Researcher: The target is fructose 1,6-bisphosphatase from Bacteroidota.

Target sequence: MATKGKNTADADQTNSQSADPSSAKIEAIKNLIFGENILQYDSEFDSIKNDILAKKKALETLIEEVRSELIQNIDNLSTDLNIRITELESNIENKLDDMDEKKVDRRHLGQLLVSLGEKIGKE

Starting binder: GLLKAMKNAILAKQNVKLAEQALKKAFKKLERVIKNGDFGDDNEAAKKEAYKSIVIVLNLMDIKAEARKEYHKAKRELRKAEREANS

The predicted pose of the binder on its target:
Amino acid sequence: MATKGKNTADADQTNSQSADPSSAKIEAIKNLIFGENILQYDSEFDSIKNDILAKKKALETLIEEVRSELIQNIDNLSTDLNIRITELESNIENKLDDMDEKKVDRRHLGQLLVSLGEKIGKE
Amino acid sequence: GLLKAMKNAILAKQNVKLAEQALKKAFKKLERVIKNGDFGDDNEAAKKEAYKSIVIVLNLMDIKAEARKEYHKAKRELRKAEREANS
């Protein structure tokens, strides 16, 4: 019992679609041109992809530089406000020290409270 | 140009938030001082603490108003820069 069949006549005879030499030549030219166009498109896509990636990286760097600068400037704003509040507190303490020879009048406190209420109401 | 105007608007908005936070804390302190205070003529410590708390709130309201004014100005400059970038 042969374990090996030989089908050379049947398997090999996927005979071509091309009995005309001009048709075979035209088909070969089409395959050459078509294959070259695919390679050109692949190269162009790769170039565009690399350019996009480079621009993305440049934008990411710029964003981080701006982010770092803004964080620094926000910290400076916070420090500046805290300094202004501390100076305000110091000025109030000095004014109160100057008033230590005089009592704080309830009428004066009442007038300040009225002023605050008016300012809040006008907002 | 446009990037500078955007940075300025962001910073001005943040400055408003900082002023609002400081004012909120000052109002809470004023509330405690008023609630707990005995303002009789012989209690100078309570009257002085109330005086300080009120003056701090009044000044922080002005600081917030100034910060809001600068933010509105920065927004106008940003809109101008955006229009120029779209020409």

Everything said here about structures and binding is computed rather than measured.

The first candidate combines F39E, K48I and M61D. What do those binder residues touch?

Modeller: Loop residue F39 grazes target R106. In helix 2, K48 lies against target L96 and V104 and pairs with D100, while M61 meets K119, I120 and E123. The candidate is predicted to bind far worse, with no reliable placement on the target. Losing a salt bridge and putting an acid near I120 and E123 could both hurt, but the effects are inseparable.

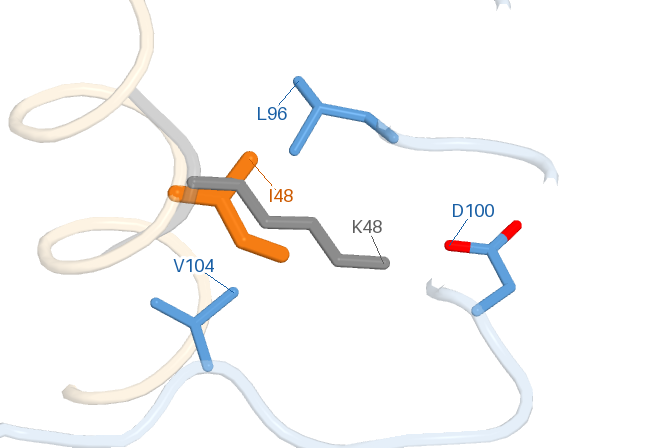
K48I overlaid on the earlier pose near L96, D100 and V104, with the old side chain gray, the new one orange and target residues blue. Here and below, any dashes link polar atoms that lie close in one sampled model; the text counts only contacts that most of the models share.

Researcher: What about K47S with K48G?

Modeller: Binder K47 hydrogen-bonds to the backbone of target V104 and touches V104 and L109, beside K48. This is a predicted loss. The binder sits differently and neither new residue keeps a stable contact, probably because both are too short to reach.

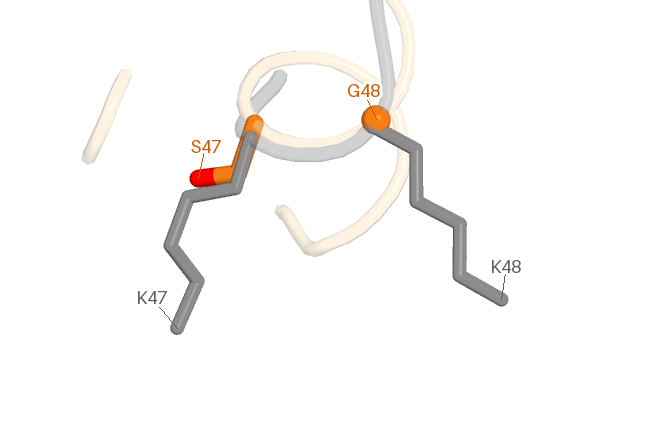
K47S and K48G, with the old binder overlaid on the new pose.

Researcher: And Q14W, N15R and A19T in helix 1?

Modeller: Q14 rests against target I74 and N15 against L77, while A19 brushes L81. The candidate is a better predicted binder and becomes the working design. The partners stay the same. Larger side chains may cover this hydrophobic stretch more fully, but no single mutation can take the credit.

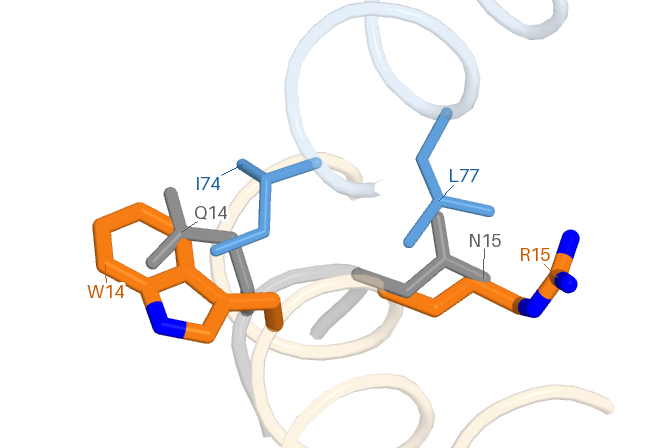
Q14W and N15R beside target I74 and L77.

Researcher: Next come L58Y and K64R, in helix 2.

Modeller: L58 touches target L116 and makes a backbone hydrogen bond to K119, and K64 forms a salt bridge with E123. The pair brings a predicted gain and is carried forward. Y58 lies across S115, L116 and K119, while R64 keeps the bridge. The broad ring may fill that surface better, though arginine could also contribute.

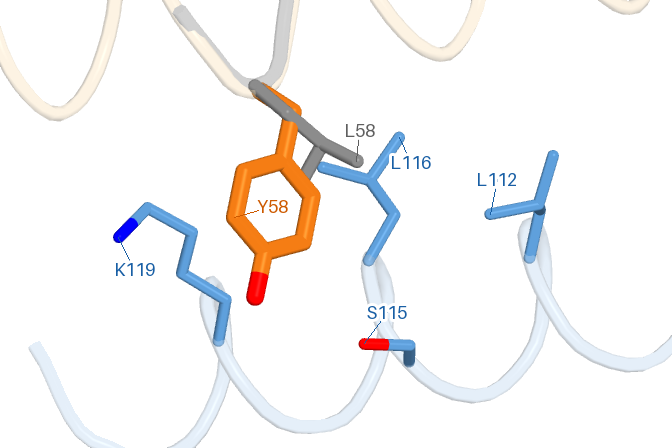
L58Y with target L112, S115, L116 and K119.

Researcher: How do K7R and K48E fare?

Modeller: K7, in helix 1, touches target V66 and L70 and pairs with E69. K48 currently contacts L96 and V104. The predicted loss is large, and no trustworthy pose emerges. K7R preserves charge, so I suspect K48E, which puts an acid near target E93, D97 and D100. That remains an inference.

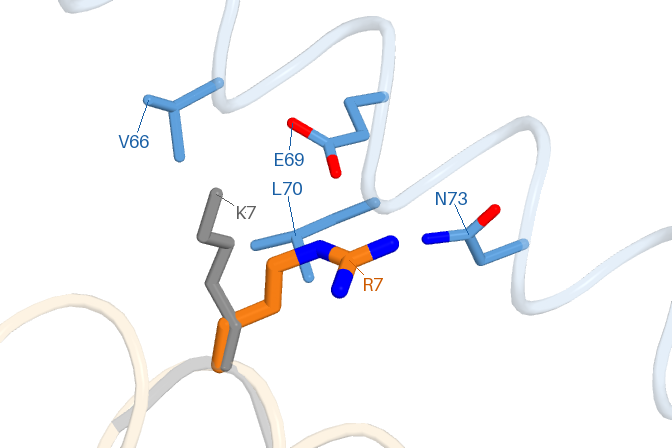
K7R overlaid on the earlier pose near target V66, E69, L70 and N73.

Researcher: And K48R alone?

Modeller: It replaces that same lysine beside target L96 and V104. The candidate is predicted to bind better, so R48 joins the working design. It keeps the L96 contact and forms salt bridges with E93 and D97. Arginine's broad, positive tip seems to suit this acidic patch, consistent with the losses whenever position 48 gave up its positive charge.

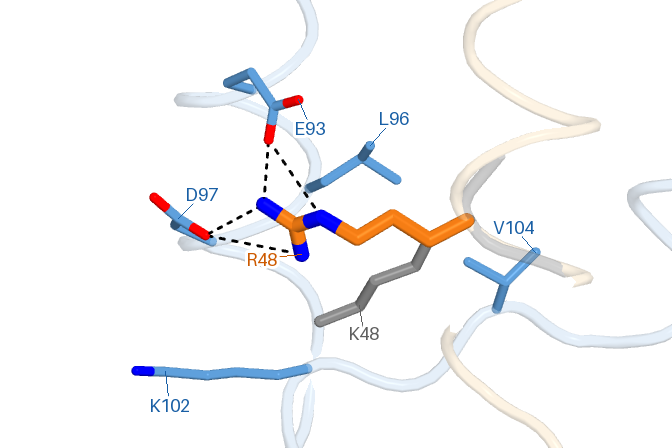
K48R among target E93, L96, D97, K102 and V104.

Researcher: What does V55I do?

Modeller: V55, midway along helix 2, rests on target I92. Predicted binding is about the same, and valine stays. Isoleucine also reaches L112, but that extra contact apparently adds little.

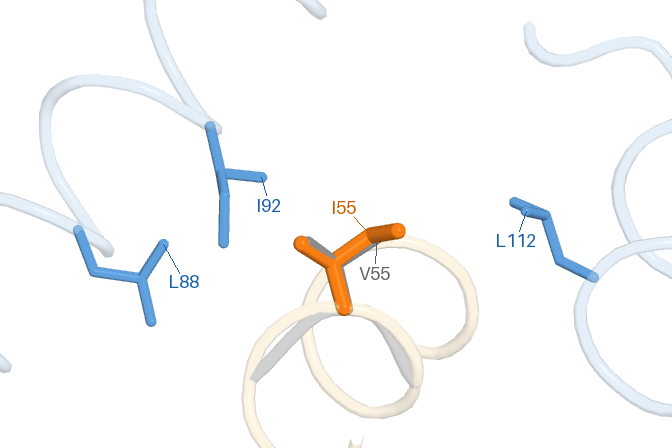
V55I near target L88, I92 and L112.

Researcher: And nearby I56L with L60M?

Modeller: I56 touches target E89 and I92, and L60 touches I85. There is no clear predicted change, so neither is kept. L56 shifts to L88, M60 stays with I85, and binder T19 settles against L81. Similar hydrophobic side chains seem able to share these jobs.

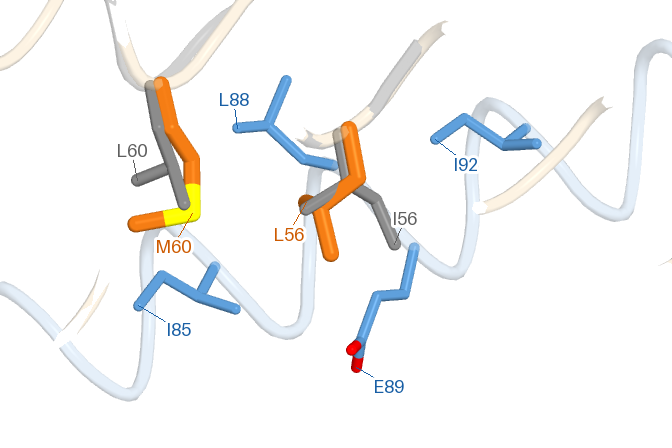
I56L and L60M with target I85, L88, E89 and I92.

Researcher: The next candidate has A22I, I54L and E66M.

Modeller: A22, in helix 1, skims target L81 and I85. In helix 2, I54 nestles among L109, L112, L113 and L116, and E66 pairs with R84. This is a poorer predicted binder. I22 meets L81, but L54 retains only L109 and L113, and M66 has no lasting partner. Contacts elsewhere rearrange too. A looser fit among the leucines or the missing salt bridge could be responsible.

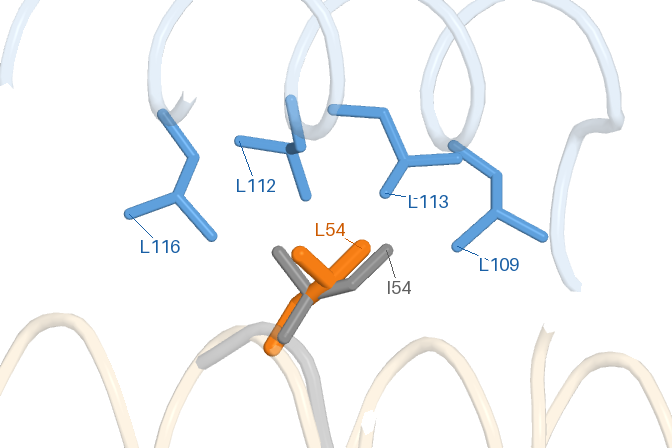
I54L among target L109, L112, L113 and L116.

Researcher: What about D41Y, in the loop?

Modeller: D41 forms a salt bridge with target R106. Predicted binding hardly moves, and the working design stands. Tyrosine only grazes R106, which suggests the bridge is dispensable.

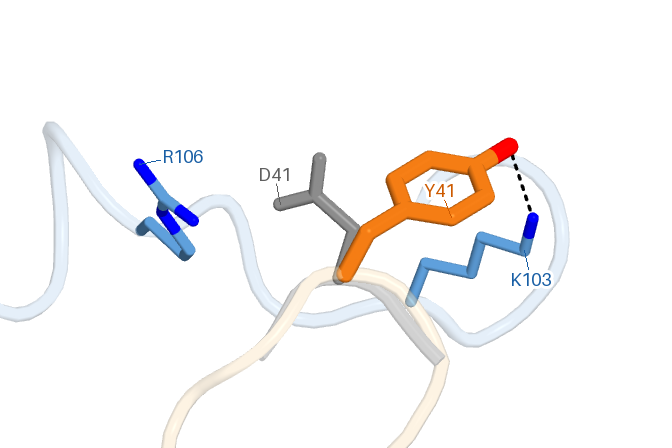
D41Y near target K103 and R106.

Researcher: And L18K with K52A?

Modeller: L18, in helix 1, lies against target L77 and S78. K52, in helix 2, runs along I92, E93 and L96, forming a salt bridge with E93. Together they are predicted to bind much worse. K18 hydrogen-bonds to S78 but loses L77, and A52 scarcely reaches I92. Both give up hydrophobic contact and K52A also removes a charge pair, so either may be costly.

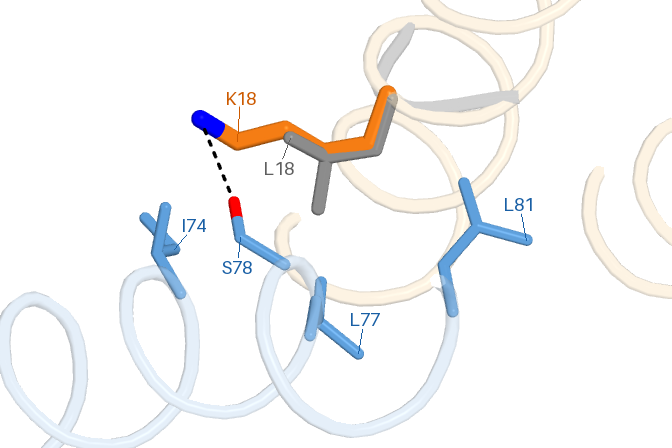
L18K with target I74, L77, S78 and L81.

Researcher: How does A50D fare?

Modeller: A50, in helix 2, touches target L109. The prediction is essentially unchanged, so alanine stays. D50 still touches L109. Binder F39 gains contact with L109 and L113, and G40 with R106, while D41 and E44 lose their partners. These shifts may offset each other.

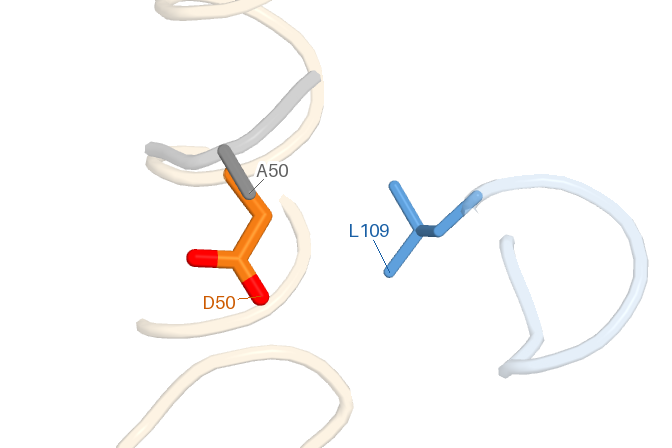
A50D beside target L109.

Researcher: Back in helix 1, what about R15M?

Modeller: R15 leans on target L77. The candidate is predicted to bind about as well and is not adopted. M15 touches L77 and L81, and binder T19 also meets L81. A positive charge appears unnecessary here.

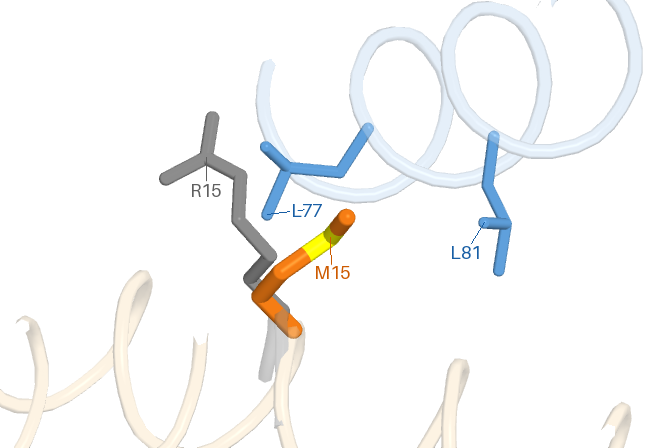
R15M with target L77 and L81.

Researcher: And L30A with Y51F?

Modeller: L30, in helix 1, lightly contacts target L116. Y51, in helix 2, spans I92, L96, M99, V104 and L112. A large predicted loss follows. F51 retains only L96, and A30 brushes L113. Binder L23 and F27 gain contacts, while D41 and E44 lose theirs. The tyrosine hydroxyl may help seat the ring, or L30 may brace the binder's helices; this candidate cannot tell us which.

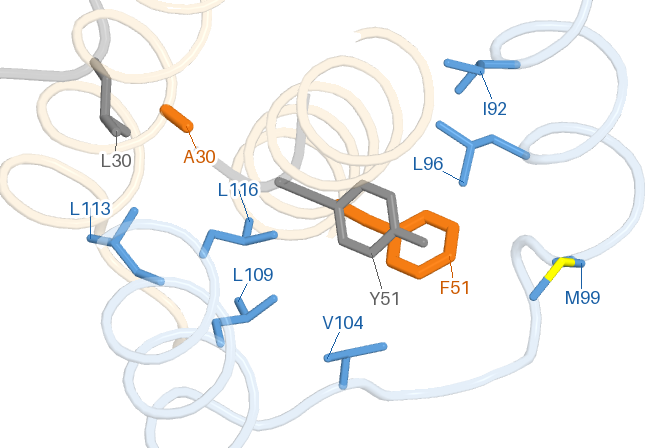
Y51F and L30A with target I92, L96, M99, V104, L109, L113 and L116.

Researcher: What happens with W14A?

Modeller: W14 rests on target I74. Predicted binding is little changed, and tryptophan stays. Alanine still touches I74, so the large ring seems unnecessary and is unlikely to explain the earlier predicted gain by itself.

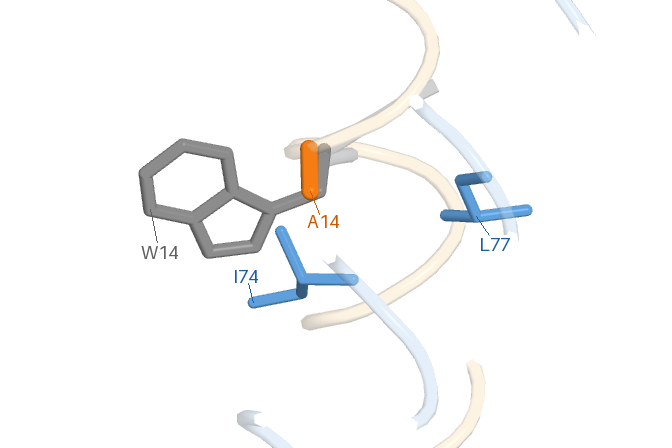
W14A near target I74 and L77.

Researcher: And Y58K with L60F?

Modeller: Y58 covers target S115, L116 and K119, and L60 touches I85. The candidate is predicted to bind worse. K58 hydrogen-bonds to S115 and still meets L116 and K119, while F60 adds L88. The contacts alone don't explain the loss, though a positive charge beside K119 or crowding by phenylalanine might.

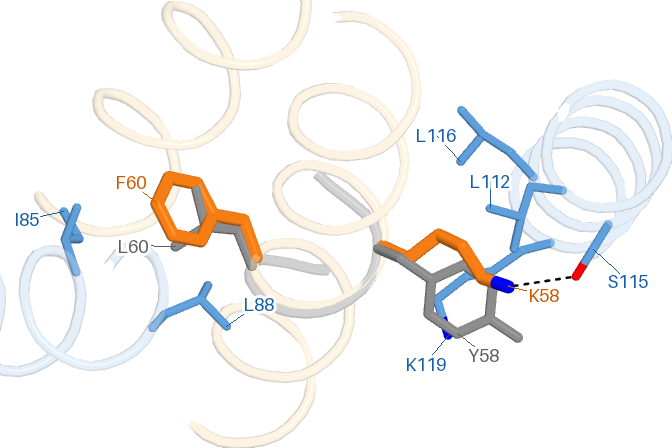
Y58K and L60F with target I85, L88, L112, S115, L116 and K119.

Researcher: Which design is best overall?

Modeller: The one carrying Q14W, N15R, A19T, K48R, L58Y and K64R. It is predicted to bind far better than the start, with a confidently modelled interface.

Final binder: GLLKAMKNAILAKWRVKLTEQALKKAFKKLERVIKNGDFGDDNEAAKREAYKSIVIVYNLMDIRAEARKEYHKAKRELRKAEREANS

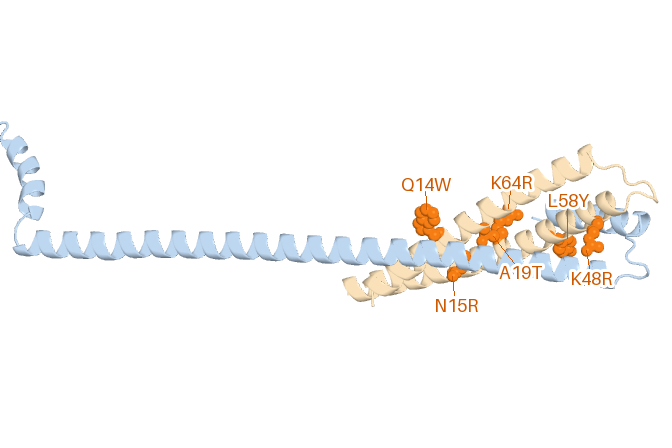
The final complex, with the target pale blue, the binder pale orange and side chains that differ from the start as orange spheres.

Researcher: So what does this target want from a binder?

Modeller: The predictions favor hydrophobic cover along its helices, flanked by matching charges. The clearest preference is arginine at binder position 48, facing target E93 and D97. Evidence from combined mutations also favors leucine at 18 against L77, tyrosine at 51 near L96 and M99, isoleucine at 54 among the leucines from L109 to L116, and tyrosine at 58 over L116. Long, positive side chains suit 47 and 52, methionine suits 61, and the best design pairs K7, R64 and E66 with target E69, E123 and R84.

Binder positions 14, 15, 41, 50 and 55 tolerate the changes tried, as do 56 and 60 with similar hydrophobic residues. The predictions argue against removing the positive charge at 48, shortening 47 or 52, and placing charges at 18, 58 or 61, although each warning comes from mutations made together.